Antibody Fv design against a DUF5622 domain-containing protein from Acidilobales

Target sequence: MGDRRNKVVFIFMGKGKGYLKVRLFRKRKEEDPDRVVVLGKVEKPLPGYQVIRLEELEAAVREKLEKA

Starting Fv, with VH and VL each numbered sequentially: VH: QVQLVQSGAEVKKPGASVKVSCKASGYTSTDYFLSWVRQAPGQGIEWMGWILPNLGLINYAQKVQGRVTMTTDRSTSTAYMDLRSLRSDDTAVYYCARRHTEYYDSSGYYIVTEVWGQGTTVTVSS VL: DVVMTQSPLSLPVTLGQPASISCRSSQSLLSSYGNTYLNWFQQRPGQSPRRLIYKVSNRDSGVPDRFSGSGSGTDFTLKISRVEAEDVGFYYCMQSFKAPYTFGGGTKVEIK

All structures and binding effects here are computed rather than measured, and may be mistaken.

1. VH L55→N / VL F97→Y, compared with the starting design, produces looser predicted binding. The mutations make a CDR-H2 side chain polar and add a hydroxyl in CDR-L3. Neither Fv is placed reliably on the target, so contacts cannot explain the loss. The start remains the incumbent, the best design so far.

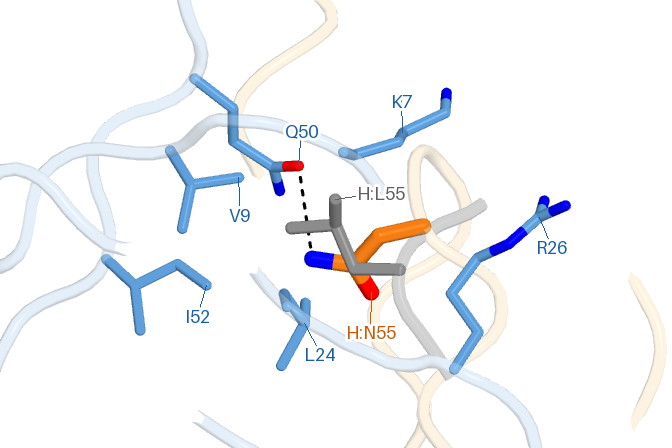
VH L55→N, with the old side chain gray, the new one orange and target residues, including K7, V9 and Q50, blue. The close-ups each come from a single predicted structure, whose polar contacts are dashed; only those that persist from model to model count as bonds in the text.

2. Introduced into the incumbent, VH L57→R / VL Y37→V produces a predicted loss in binding. CDR-H2 gains a positive charge and CDR-L1 loses an aromatic ring. The binding geometry is still uncertain, and neither mutation can be blamed alone.

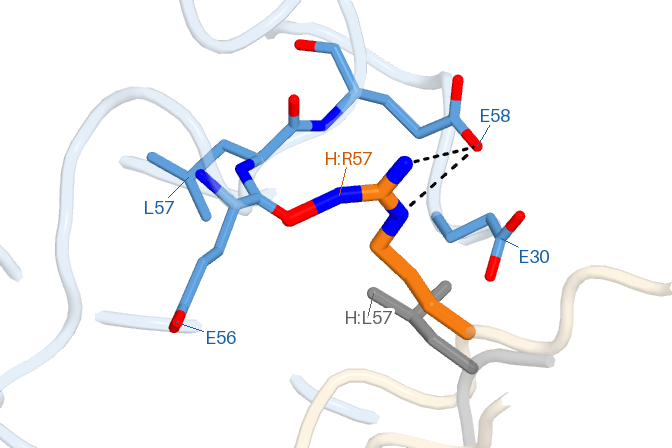
VH L57→R near target E30, E56 and E58, with the old binder laid onto the new pose.

3. Introducing VH I58→L is expected to leave binding about the same. This CDR-H2 swap preserves size and hydrophobicity, which may be why it matters little, though there is no dependable pose to inspect. The incumbent stays.

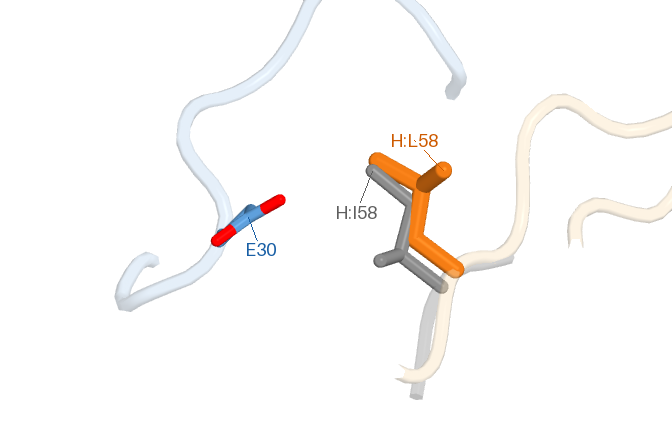
VH I58→L beside target E30.

4. The modelled interface after VH L57→W / VL Y37→R is plausibly less stable. The positions changed in design 2 now take a bulky ring and a positive charge, respectively. With no settled pose the cause is unclear, and both mutations are dropped.

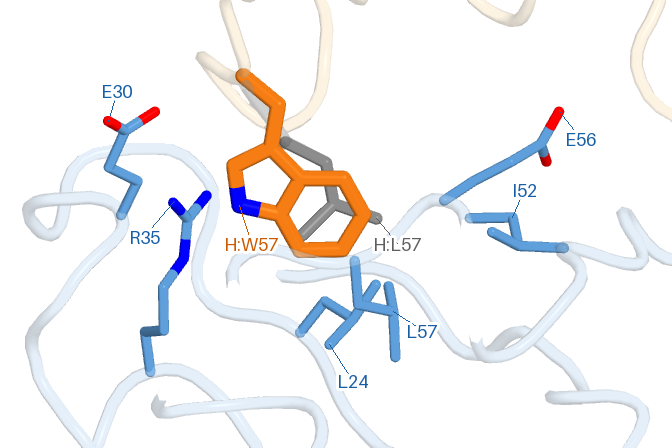
VH L57→W among target residues including L24, E30 and R35.

5. Introducing VH Y103→I / VL S96→L increases predicted affinity, and this design becomes the incumbent. A credible pose emerges: VH I103 in CDR-H3 rests against target G48, and VL L96 in CDR-L3 hydrogen-bonds through its backbone to target R53. That bond does not require leucine, so any benefit there may come through loop shape. The two mutations' contributions cannot be separated.

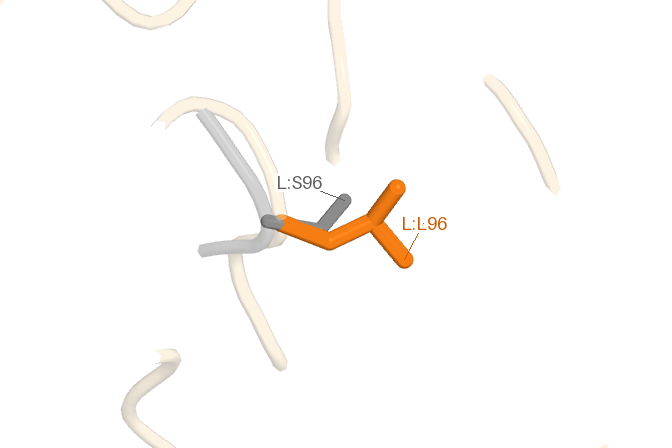
VL S96→L, with no target residue close enough to draw.

6. VL F97→M, compared with the incumbent, produces looser predicted binding. VL F97 in CDR-L3 makes a backbone hydrogen bond to target R53, whereas the methionine design cannot be placed with confidence. The rigid ring may support the loop better than a flexible chain, and phenylalanine stays.

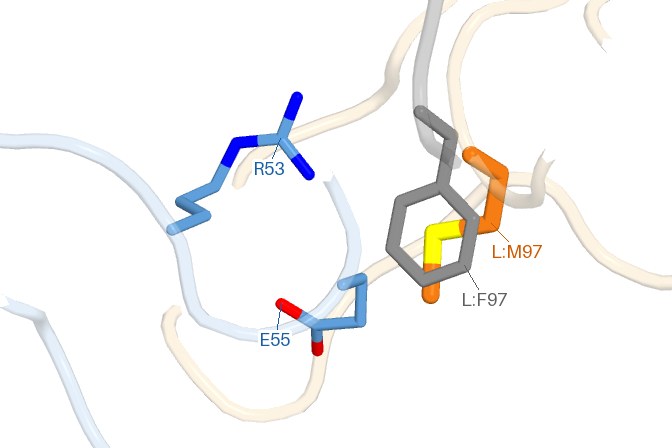
VL F97→M near target R53 and E55, with the variant laid onto the earlier pose.

7. Introduced into the incumbent, VH D31→E produces a predicted gain in binding and is kept. This CDR-H1 residue gives up its hydrogen bond to target Q50 but still lies against it. Elsewhere, VH I103 gains contact with target Y49, and VL Y37 hydrogen-bonds to target R53. The longer side chain may let the Fv settle more favorably overall.

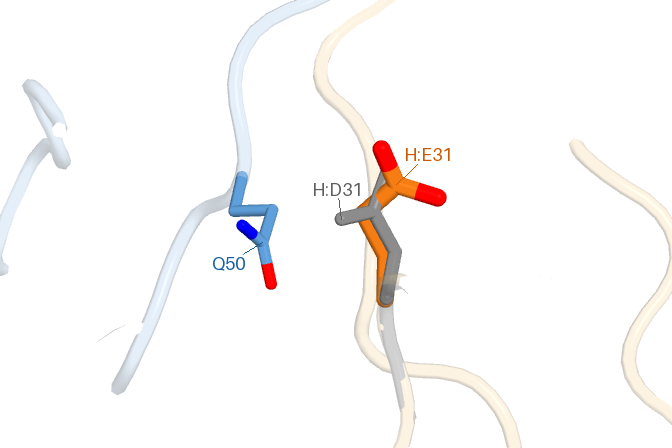
VH D31→E beside target Q50.

8. Introducing VH L57→T is expected to lower binding sharply. The CDR-H2 leucine meets target L24, and with threonine the pose becomes unreliable. A shorter, more polar side chain probably cannot sustain that hydrophobic contact, so leucine remains.

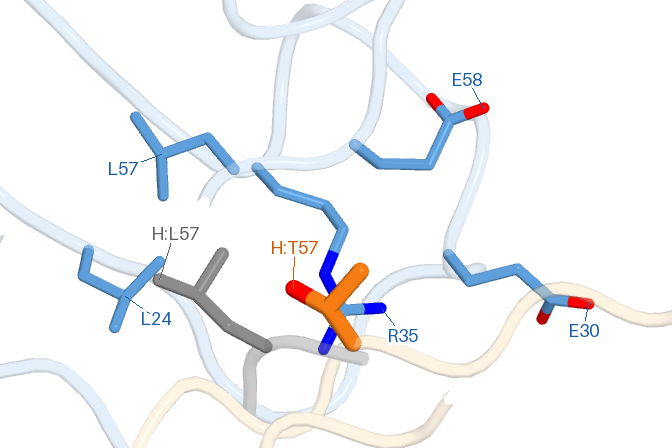
VH L57→T among target residues including L24, E30 and R35.

9. The modelled interface after VH L52→I / VL S31→D is plausibly more stable, and both mutations carry forward. In CDR-H2, a glancing contact with target I52 becomes real packing, while the CDR-L1 residue only grazes target R53 before and after. Hydrogen bonds appear from VH N54 to target Q50 and from VH Q65 to target E58, although VH L55 leaves target K7. Better hydrophobic fit is a possible cause, but neither mutation is tested alone.

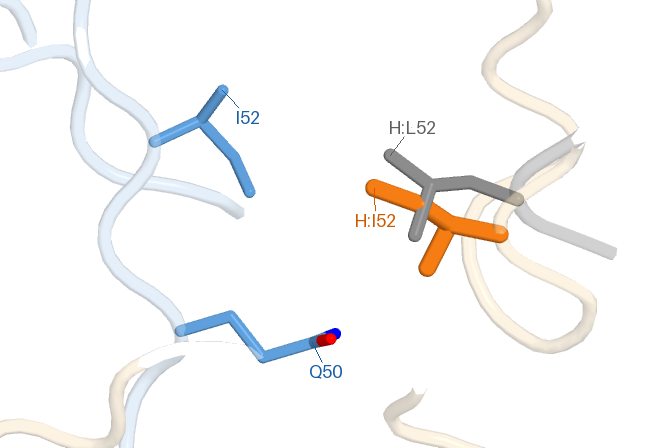
VH L52→I beside target Q50 and I52.

10. Introducing VL Y33→N leaves predicted affinity essentially unchanged. Asparagine in CDR-L1 keeps the contact with target F12 but loses the hydrogen bond to target Y19. VH Q65 also loses its bond to target E58, while VH L55 regains target K7. The ring appears dispensable, though the incumbent retains it.

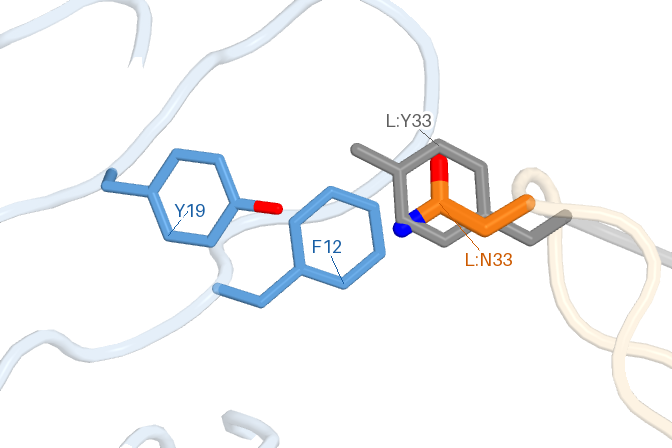
VL Y33→N beside target F12 and Y19.

11. VL K98→Y, compared with the incumbent, produces much looser predicted binding and is dropped. The CDR-L3 lysine lies against target E55, and tyrosine leaves no trustworthy pose. A flexible, positive side chain may suit this acidic neighbor better than a bulky neutral ring, although no salt bridge is modelled.

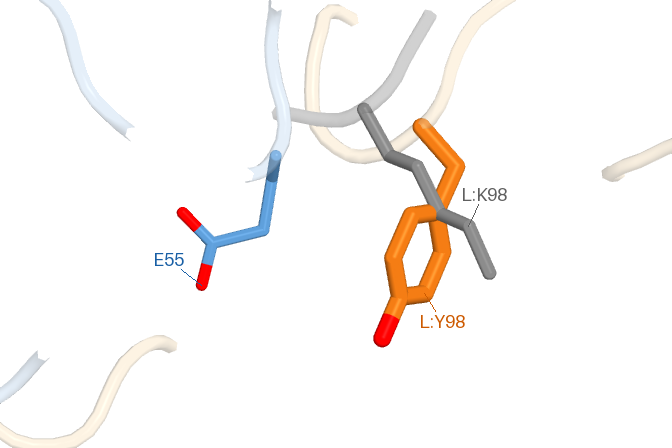
VL K98→Y near target E55, with the variant laid onto the earlier pose.

12. Introduced into the incumbent, VH H100→P produces a predicted gain in binding and is adopted. Neither residue at this CDR-H3 position touches the target consistently. Elsewhere, VH L55 trades target L24 for target K7, and VL Y33 reaches target K15. Proline may stiffen the loop in a useful shape, an explanation the contacts cannot confirm.

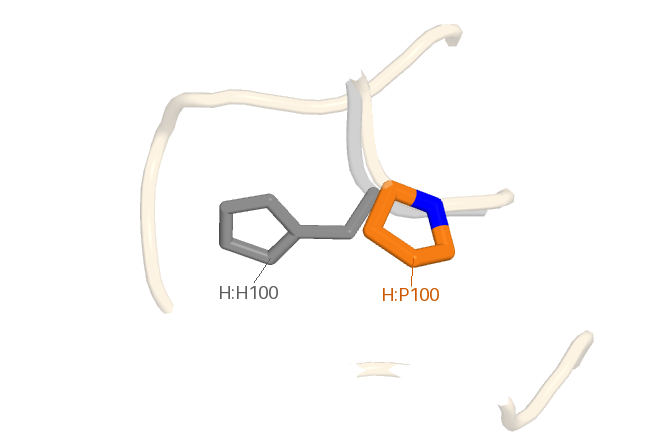
VH H100→P, with no target residue close enough to draw.

13. Introducing VH P53→T is expected to lower binding greatly. The CDR-H2 proline only brushes target R26, and threonine makes no lasting contact. However, neighboring VH N54 loses its hydrogen bonds to target N6, Q50 and the R5 backbone. New contacts of VH I52 with target Q50 and VL Y101 with target E56 do not appear to compensate. Proline probably holds VH N54 in position, and it stays.

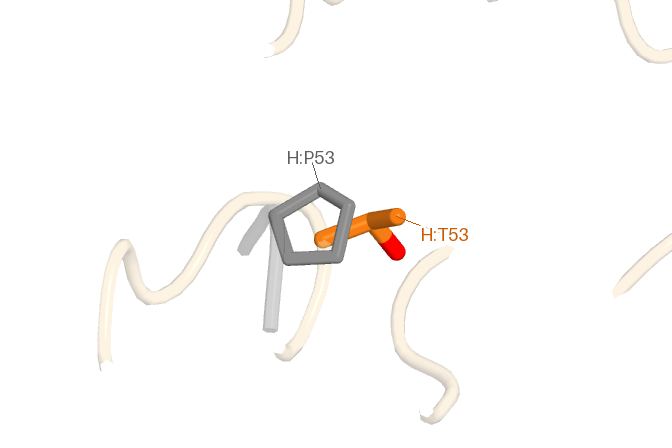
VH P53→T, with no target residue close enough to draw.

14. The modelled interface after VH R99→N / VL S32→G is plausibly far less stable, and the incumbent stands. CDR-H3 loses its salt bridge to target E56. In CDR-L1, glycine loses serine's hydrogen bond to the target K15 backbone and most of its contact with that residue. VH F33 also leaves target I52, and VH N54 loses its bonds to target R5 and N6, although VH L55 gains target L24 and I52. Either mutation could drive the loss.

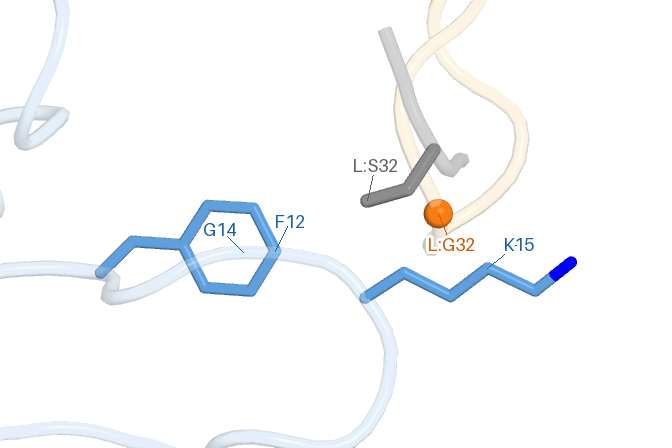
VL S32→G near target F12, G14 and K15.

15. Introducing VH Y104→F / VL Y37→A leaves predicted affinity about the same, and neither is kept. Phenylalanine in CDR-H3 preserves the backbone bonds to target G48 and Y49 and the contact with P45, and adds target K44. Alanine gives up tyrosine's hydrogen bond and packing with target R53, but VL D31 now forms a salt bridge there, possibly compensating. Meanwhile VL S32 loses target K15, and VH L55 shifts from target K7 to L24.

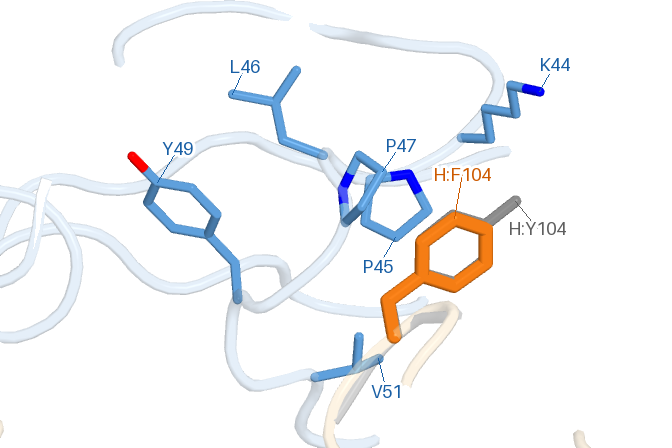
VH Y104→F among target residues including K44, P45 and Y49.

16. VH I58→M, compared with the incumbent, produces roughly equivalent predicted binding. Both side chains rest against target E30, though VH L55 loses target K7. Together with design 3, this suggests tolerance for hydrophobic residues of similar size. Isoleucine stays.

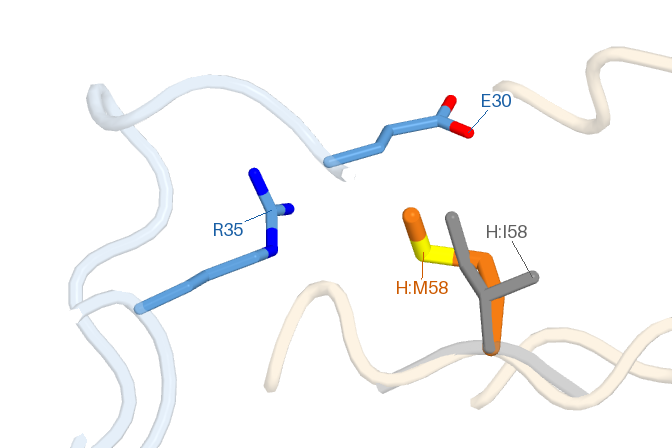
VH I58→M near target E30 and R35.

17. Introduced into the incumbent, VH N59→S / VL Y37→R produces a large predicted loss in binding and is dropped. Serine in CDR-H2 keeps the hydrogen bond to the target E56 backbone and replaces packing against target E58 with a bond to its backbone. Arginine puts a positive charge beside target R53, where tyrosine offers a hydrogen bond. VH W50 and VH L57 gain target L57, and VH L55 gains target L24, but VH I58 loses target E30 and VL Y33 loses target K15. Repulsion is a reasonable suspect, consistent with design 4, although arginine is never tested alone.

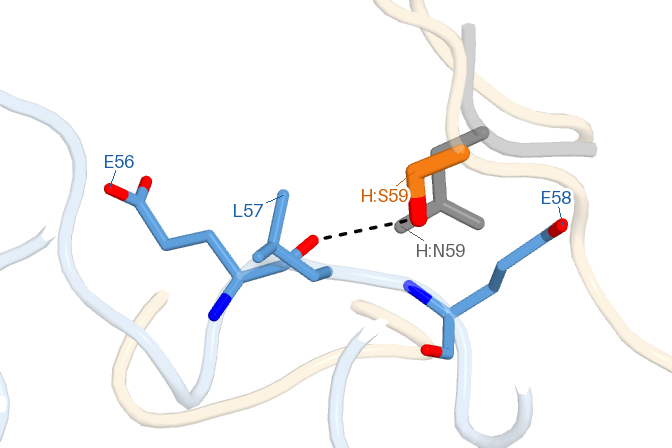
VH N59→S near target E56, L57 and E58.

Design 12 is the best overall, with a confident modelled interface and far better predicted binding than the start. It carries VH D31→E / L52→I / H100→P / Y103→I and VL S31→D / S96→L.

Final Fv: VH: QVQLVQSGAEVKKPGASVKVSCKASGYTSTEYFLSWVRQAPGQGIEWMGWIIPNLGLINYAQKVQGRVTMTTDRSTSTAYMDLRSLRSDDTAVYYCARRPTEIYDSSGYYIVTEVWGQGTTVTVSS VL: DVVMTQSPLSLPVTLGQPASISCRSSQSLLDSYGNTYLNWFQQRPGQSPRRLIYKVSNRDSGVPDRFSGSGSGTDFTLKISRVEAEDVGFYYCMQLFKAPYTFGGGTKVEIK

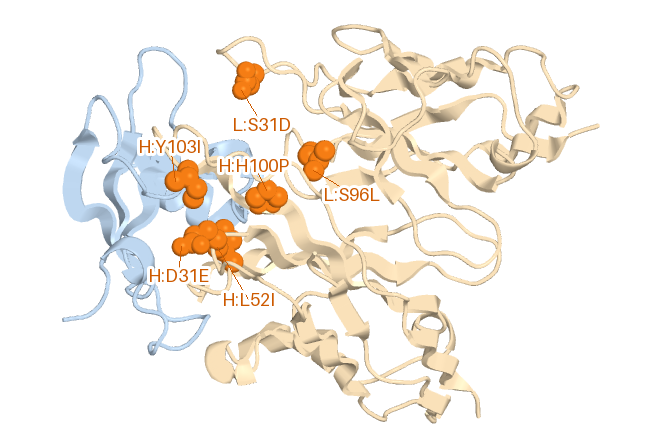
The final complex, with the target pale blue, the binder pale orange and side chains that differ from the start as orange spheres.

The predictions favor a binder that grips the target from G48 to E58. Hydrophobic VH F33 and I52 cover target I52, while VH E31, T101 and I103 surround target Q50. The backbones of VH E102 and Y104 pair with target V51, G48 and Y49, and the CDR-L3 backbone bonds to target R53 and E55. Positive side chains at VH 99 and VL 98 appear to suit target E56 and E55. CDR-H2 extends the interface through polar VH N54 at target R5 and N6 and hydrophobic VH L57 at target L24. Prolines are favored at VH 53 and 100, probably for loop shape.

The models show some latitude at VH 58 and VL 33, and at VH 104 and VL 37 when changed together. They disfavor threonine at VH 53 or 57, methionine at VL 97 and tyrosine at VL 98. On the weaker evidence of paired mutations, they also argue against removing the salt bridge to target E56 or placing positive charge beside target R53.